The target is tRNA pseudouridine synthase B from Thermoflavifilum: MEQLSQSFVEGALLLVDKPLGWTSFDVVNKLKKLTRTKVGHSGTLDPLATGLLICCTGKKTRELARLQGLTKVYAAVFRLGATSPSDDLETEPVQQRPYEFIHEALLQETAKQFLGMQQQIPPKFAAIKKHGVPLYRHARRGVEVDVEPRTIQILRFEIVSVHLPFVHVEITCSSGTYIRALARDFGKKLGCGAYLFALRRLAIGPYRVEQARTIFEWENYIRQALNQLPDASS

The starting binder is a nanobody, numbered sequentially along its chain: QVQLQESGGGLVQAGGSLRLSCKASGINIRPYYMTWYRQAPGKERELVALITNNGRSDTVDSVKGRFTISRDNVQNTVYLEMNNLKPEDTAVYYCNAIDFTNLRFYWGQGTQVTVSS

Backbone model:
Amino acid sequence: MEQLSQSFVEGALLLVDKPLGWTSFDVVNKLKKLTRTKVGHSGTLDPLATGLLICCTGKKTRELARLQGLTKVYAAVFRLGATSPSDDLETEPVQQRPYEFIHEALLQETAKQFLGMQQQIPPKFAAIKKHGVPLYRHARRGVEVDVEPRTIQILRFEIVSVHLPFVHVEITCSSGTYIRALARDFGKKLGCGAYLFALRRLAIGPYRVEQARTIFEWENYIRQALNQLPDASS
Amino acid sequence: QVQLQESGGGLVQAGGSLRLSCKASGINIRPYYMTWYRQAPGKERELVALITNNGRSDTVDSVKGRFTISRDNVQNTVYLEMNNLKPEDTAVYYCNAIDFTNLRFYWGQGTQVTVSS
């Protein structure tokens, strides 16, 4: 029966748990091949991030702008005492500084200073386009590109656990917030530097990562559903 | 259940050597960053060494040149080779695995290292 493939054309919302190392476009391209429909996503996750990526197929892609605007929840690990040019592990950490005297009370005090509305300078290797080209392509071979600050809101910034130099945090924030930049700015405020060591998106609005399937589970589900349909034209 | 089990600790004279092992069960360590931490009496737990999933290693300055972290993904085991031991290296040593996918930290129960002068 063609009913399932027409369901993807009419539109479906797919909650995906993005694996480490995949780009958001890798997920979209995989889903396009599996569903043979138009597919888009509701907000980029960096390759070194995992967790919730909402994808829409067919006519449901009209929902992407609304989904992109929703509040996000992240779990993250900041690595104190070094920085990186990309503000994460895509580049080698540099500028080692002492961190051993940083206490949990100072961490909590510092996190409170990031609550609310503020301006955030995006990471230099961000996917934001400037002159029609994403920033990460402008940053090729050390060429700097000036980026405009962006208004963000941090609704919650909780210190979950501390195992220096690693600090595990949970953050609730507005769309367009860069957790890589937050790690950088947090480390700067502390005086020791930091970069984003690990990142997982736990939620987008009412949608939670516990409701998601991995891309491999989606593949199995879609293939099984399509293979069970009889071919009335043959 | 995930379990990290450290072994190889003990009493050693200053200048001596020890090799710590951390055997994992319930997980495959291959995709994980593995670390060693230590906690001396009356002090906070501190990072000693880290090895990435690709085998890149690093040690903190106080043990650089004396300690080496390595991994054997086939045996599901991480090692800390400790040479030229000093009394200030006396601590409980803990193995840790960092799960990037789920942002979980798995800890062992620790092994005591005591360095006499």

All structures and binding outcomes here are computed predictions, not assay results.

The first variant puts asparagine in place of Ile98, asparagine in place of Thr101 and tyrosine in place of Leu103, all in the binder's CDR3 loop. Ile98 rests on target Phe166 and Phe197, the Thr101 backbone hydrogen-bonds to target Thr50 and Arg200, and Leu103 lies against target Ala75, Ala76 and Ala198 through Arg200. The variant is predicted to perform far worse than the starting design, which remains the template (the best design so far). No reliable pose emerges, so the cause is unclear.

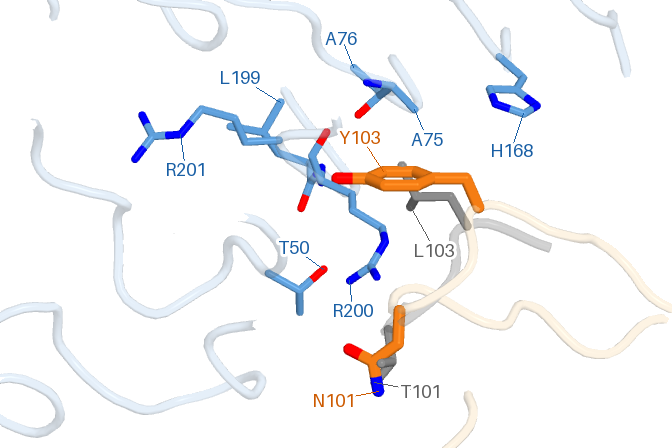
Tyrosine in place of Leu103 and asparagine in place of Thr101, overlaid on the starting pose near target Thr50, Ala75 and Arg200, with old side chains gray, new ones orange and target residues blue. Only one of the repeated predictions is pictured each time, with dashes for its possible hydrogen bonds; only those that persist from model to model count as bonds in the text.

Next come lysine in place of Arg56, a CDR2 residue salt-bridged to target Glu92, and tyrosine in place of Asn102, a CDR3 residue grazing target Arg200. With these applied, predicted binding is enhanced, and both enter the template. Lysine keeps the salt bridge while tyrosine packs against Arg200, a plausible but unisolated source of the gain.

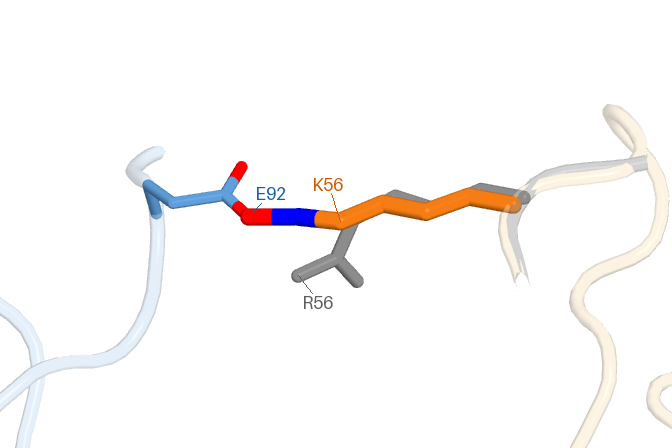
Lysine in place of Arg56, beside target Glu92.

Aspartate in place of Tyr33, which reaches from CDR1 to target Leu89 and Phe197, is paired with valine in place of Leu103, on the target's Ala75 patch. If these are introduced, binding is expected to weaken greatly, so the template stands. Asp33 finds no lasting contact, Val103 loses target Val77, Ala198 and Leu199, and binder Lys56 loses its salt bridge. Reduced hydrophobic packing may be responsible.

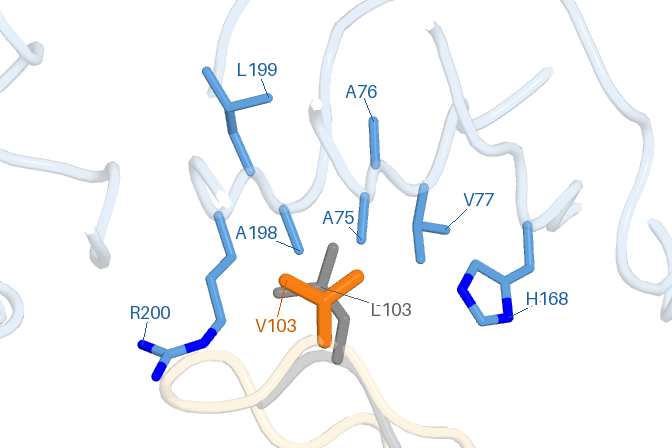
Valine in place of Leu103, near target Ala75, Ala76 and Arg200.

Another variant has glycine in place of Leu50, a CDR2 contact of target Phe166, and phenylalanine in place of Leu103, on that same patch. It is modelled to perform far worse than the template. Phe103 adds target His168, but Gly50 makes no stable contact, and binder Ile98 and Phe105 leave target Phe197 and Phe166 respectively. Either the missing leucine or the bulkier ring could disturb the packing.

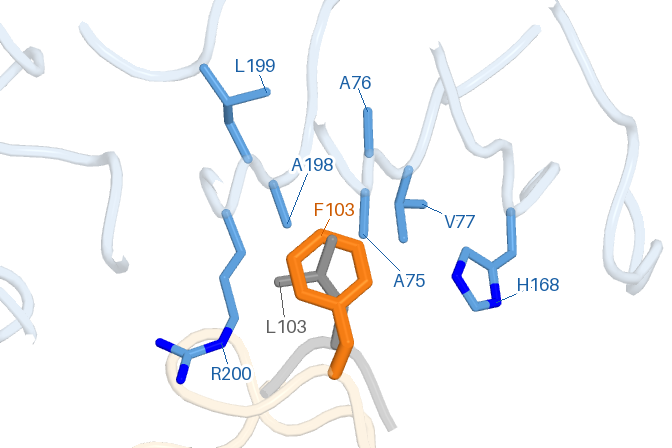
Phenylalanine in place of Leu103, near target Ala75, Val77 and His168.

Asparagine in place of Ile98, which covers target Phe166 and Phe197, now accompanies leucine in place of Thr101, whose backbone bonds to target Thr50 and Arg200. With both applied, computed binding is sharply reduced, and no dependable pose is found. A polar amide may suit the aromatic surface poorly, and leucine may be too large for its site.

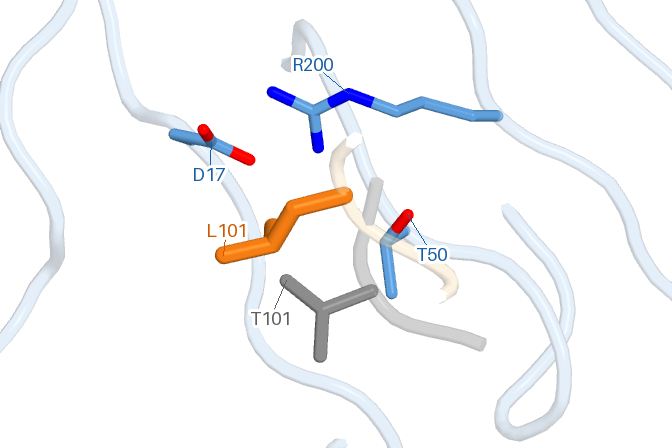
Leucine in place of Thr101, near target Asp17, Thr50 and Arg200.

The next variant carries leucine in place of Tyr33, methionine in place of Ile98 and arginine in place of Phe100. All three old residues touch target Phe197, and between them also target Leu20, Leu89, Phe166 and Ala198. If these are introduced, binding is predicted to improve, and the template takes all three. Leu33 and Met98 both meet target Phe166 and Phe197, Met98 adds target Val77, and Arg100 lies along target Phe197 and Ala198. Binder Phe105 loses target Val77 and Phe166. A better fit around the target's two rings is plausible, though no single substitution can be credited.

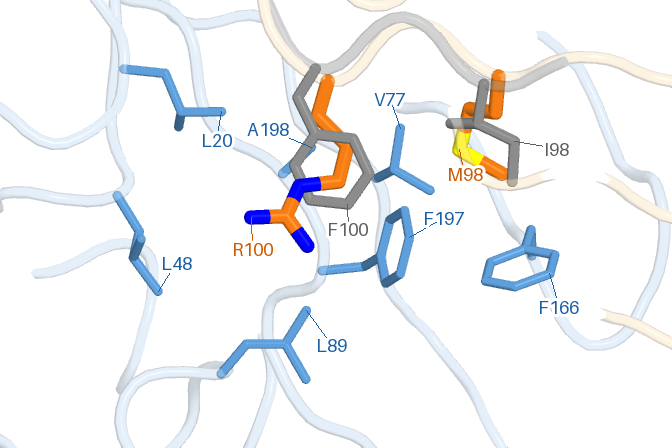
Arginine in place of Phe100 and methionine in place of Ile98, near target Val77, Phe166 and Phe197.

Isoleucine in place of Met98, which touches target Val77, Phe166 and Phe197, is combined with valine in place of Leu103, on the target's Ala75 patch. The variant is predicted to perform better than the template and replaces it. Both positions give up target Val77 but keep their other partners. Binder Phe105 regains target Val77 and Phe166, while binder Leu50 leaves Phe166. The shorter side chains may make room for Phe105.

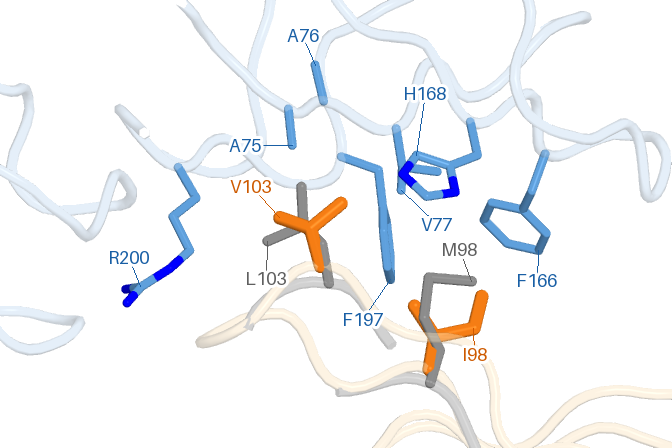
Valine in place of Leu103 and isoleucine in place of Met98, near target Ala75, Val77 and Phe166.

Valine in place of Thr101, backbone-bonded to target Thr50 and Arg200, comes with phenylalanine in place of Val103, which touches target Ala75, Ala76 and Ala198 through Arg200. With these applied, predicted binding is greatly reduced. Phe103 adds target Val77 and His168, yet Val101 loses the Arg200 bond. The ring may push the loop out of position, or the threonine hydroxyl may be missed.

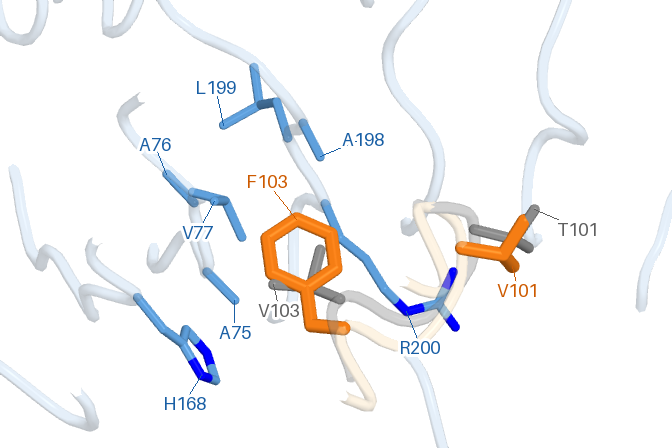
Phenylalanine in place of Val103 and valine in place of Thr101, near target Ala75, His168 and Arg200.

The following variant has phenylalanine in place of Leu33, arginine in place of Leu50 and lysine in place of Arg100. Leu33 touches target Phe166 and Phe197, Leu50 grazes target Arg79, and Arg100 hydrogen-bonds to the target Phe197 backbone. If these are introduced, binding is expected to weaken. Phe33 keeps both partners, but Arg50 brings positive charge near target Arg79 and Lys100 lacks the hydrogen bond. Repulsion and the lost bond could each contribute.

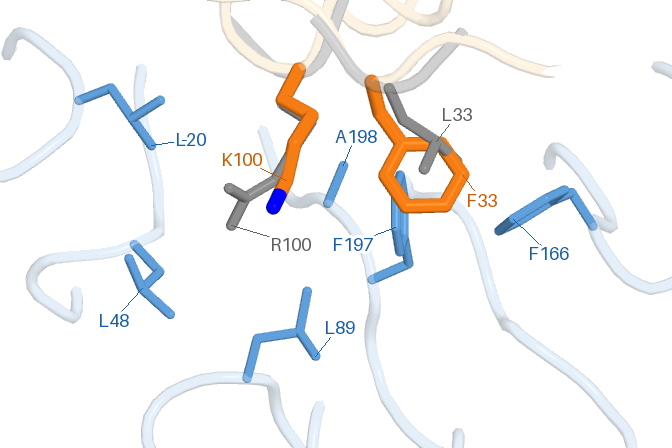
Lysine in place of Arg100 and phenylalanine in place of Leu33, near target Phe166, Phe197 and Ala198.

Phenylalanine in place of Leu33, on target Phe166 and Phe197, is also tried with leucine in place of Phe105, a CDR3 residue spanning target Val77, His163, Phe166 and His168. This variant is computed to perform worse than the template. Phe33 trades target Phe166 for Leu89, and Leu105 keeps only the histidines. Thinner coverage of Val77 and Phe166 may explain this, although binder Leu50 returns to Phe166.

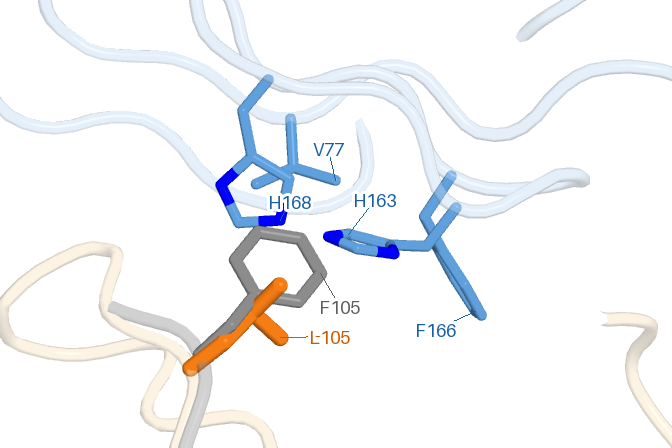
Leucine in place of Phe105, near target Val77, His163, Phe166 and His168.

Next are glutamate in place of Ile98, on target Phe166 and Phe197, and lysine in place of Val103, on the target's Ala75 patch. With both applied, modelled binding falls steeply. The binder cannot be placed reliably, perhaps because burying charges against largely nonpolar surfaces is costly.

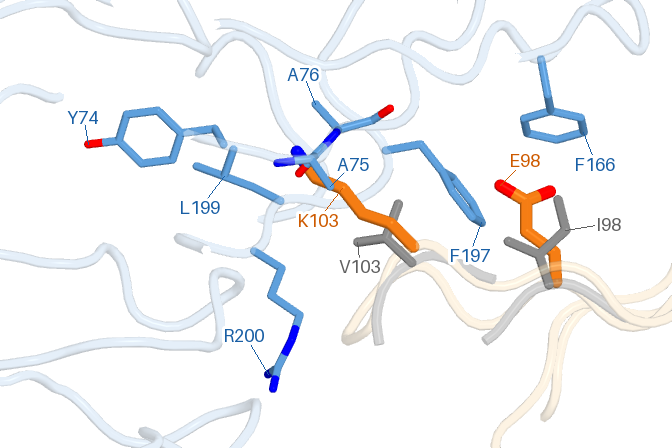
Lysine in place of Val103 and glutamate in place of Ile98, overlaid on the template's pose near target Ala75, Phe166 and Phe197.

Leucine in place of Asn28, which has no regular target contact, joins aspartate in place of Leu33, on target Phe166 and Phe197, and serine in place of Thr101, bonded to target Thr50 and Arg200. If these are introduced, binding is predicted to stay about the same, and the template is kept. Asp33 only brushes target Phe197, Ser101 retains just the Thr50 bond, and binder Val103 loses target Leu199 and Arg200. Binder Leu50 regains target Phe166, but the contacts do not clearly explain the tolerance.

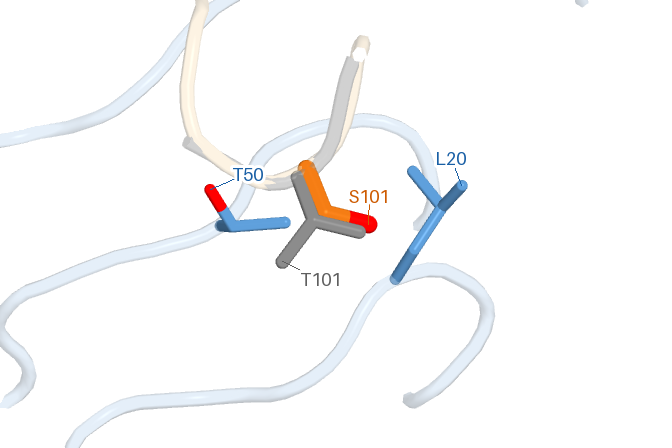
Serine in place of Thr101, near target Leu20 and Thr50.

Another variant combines arginine in place of Lys56, now only skimming target Glu92, isoleucine in place of Thr101, bonded to target Thr50 and Arg200, and proline in place of Tyr102, which leans on that arginine. It is predicted to perform far worse than the template. Arg56 restores the salt bridge, but Ile101 loses both backbone bonds, Pro102 scarcely reaches target Arg200, and neighboring packing thins. Isoleucine's bulk or proline's rigidity probably distorts CDR3.

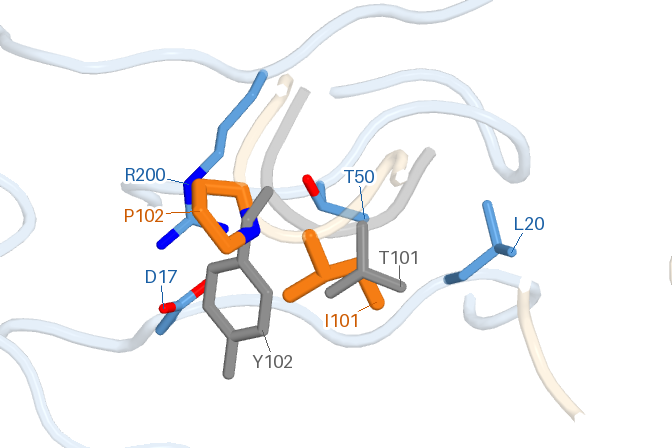
Isoleucine in place of Thr101 and proline in place of Tyr102, near target Thr50 and Arg200.

CDR3 then receives aspartate in place of Thr101, tyrosine in place of Val103 and leucine in place of Phe105. The old residues sit around target Thr50, Ala75 and Phe166 respectively. With these applied, expected binding is much reduced, and the pose is uncertain. Added charge, crowding or lost packing could be responsible.

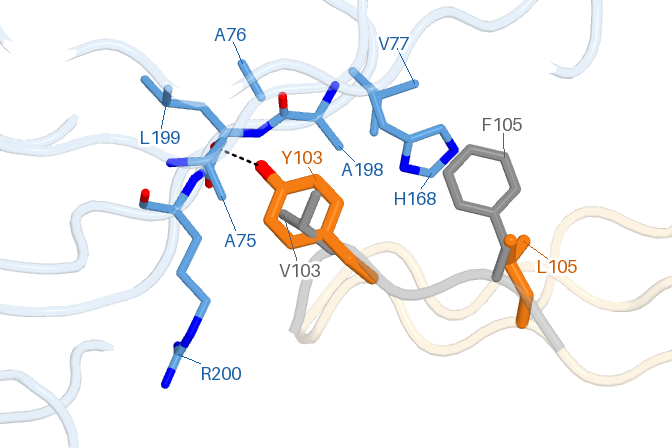
Tyrosine in place of Val103 and leucine in place of Phe105, near target Ala75, Val77 and His168.

Serine in place of Thr52, a CDR2 residue without a stable target partner, accompanies serine in place of Thr101, bonded to target Thr50 and Arg200. If both are introduced, computed binding stays about the same, leaving the template unchanged. Ser52 remains unengaged and Ser101 keeps both backbone bonds, suggesting that threonine's methyl group matters little.

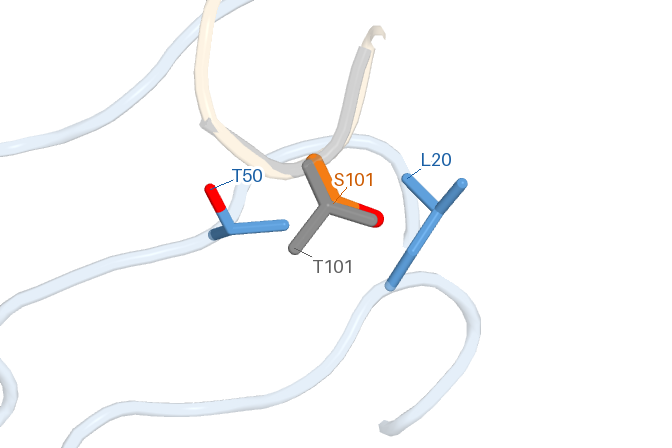
Serine in place of Thr101, beside target Leu20 and Thr50.

Methionine in place of Asn53, also in CDR2 and without a lasting contact, is paired with alanine in place of Thr101, the partner of target Thr50 and Arg200. The variant is predicted to perform on par with the template, which is retained. Met53 gains no contact, and Ala101 keeps only the Thr50 bond. Small size appears to matter more here than a hydroxyl.

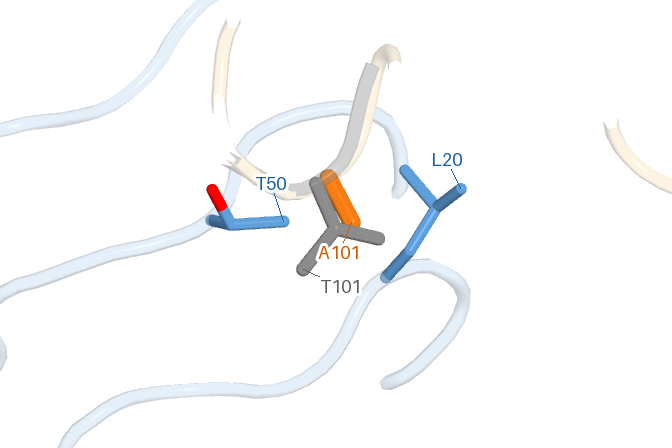
Alanine in place of Thr101, near target Leu20 and Thr50.

A further variant has glutamine in place of Arg100, glycine in place of Val103 and leucine in place of Phe105. The old residues pack around target Phe197, Ala75 and Phe166 respectively. With these applied, predicted binding is greatly reduced, and no trustworthy pose results. Trimming three CDR3 side chains together probably removes too much contact surface.

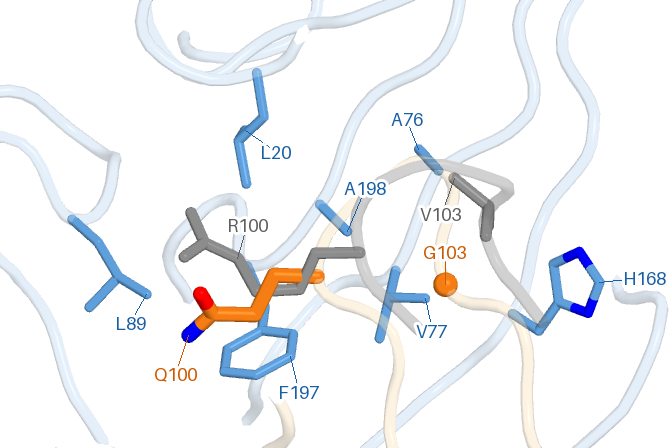
Glutamine in place of Arg100 and glycine in place of Val103, overlaid on the template's pose near target Ala76, Phe197 and Ala198.

The best design overall differs from the start by carrying Leu33, Lys56, Arg100, Tyr102 and Val103. It is predicted to bind far better, with a confidently modelled interface.

Its sequence is: QVQLQESGGGLVQAGGSLRLSCKASGINIRPYLMTWYRQAPGKERELVALITNNGKSDTVDSVKGRFTISRDNVQNTVYLEMNNLKPEDTAVYYCNAIDRTYVRFYWGQGTQVTVSS

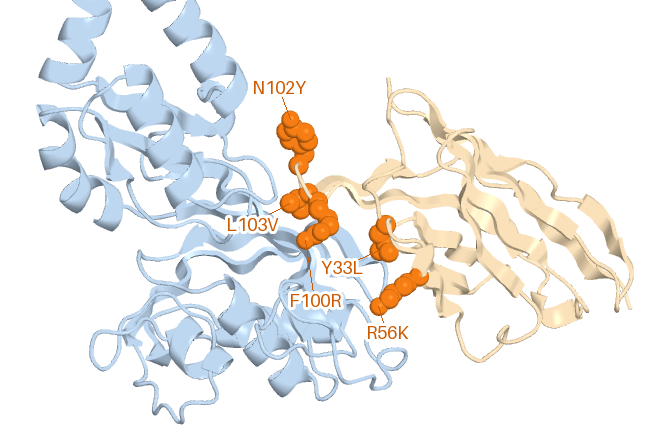
The whole final complex, with the target pale blue, the binder pale orange and side chains that differ from the start as orange spheres.

The predictions favor a binder whose CDR3 lays well-sized hydrophobic side chains across the target's strands. Binder position 98 suits isoleucine or methionine against target Phe166 and Phe197, supported by leucine at 33, and position 105 suits phenylalanine across target Val77, His163, Phe166 and His168. Position 103 suits valine or leucine on the target's Ala75 patch. Position 101 is best kept small (threonine, serine or alanine), with its backbone bonded to target Thr50. Arginine at 100 and tyrosine at 102 engage target Phe197 and Arg200 respectively. Binder framework residues Tyr37, Leu47 and Trp107, never varied, hold target His163 through Pro165.

The predictions disfavor asparagine or glutamate at binder position 98; aromatic residues, lysine or glycine at 103; bulky residues at 101; proline at 102; leucine at 105; and positive charge beside target Arg79. Each appears only alongside other substitutions, so these cautions are inferences, and context matters: valine at 103 occurs both in a far poorer variant and in the best design.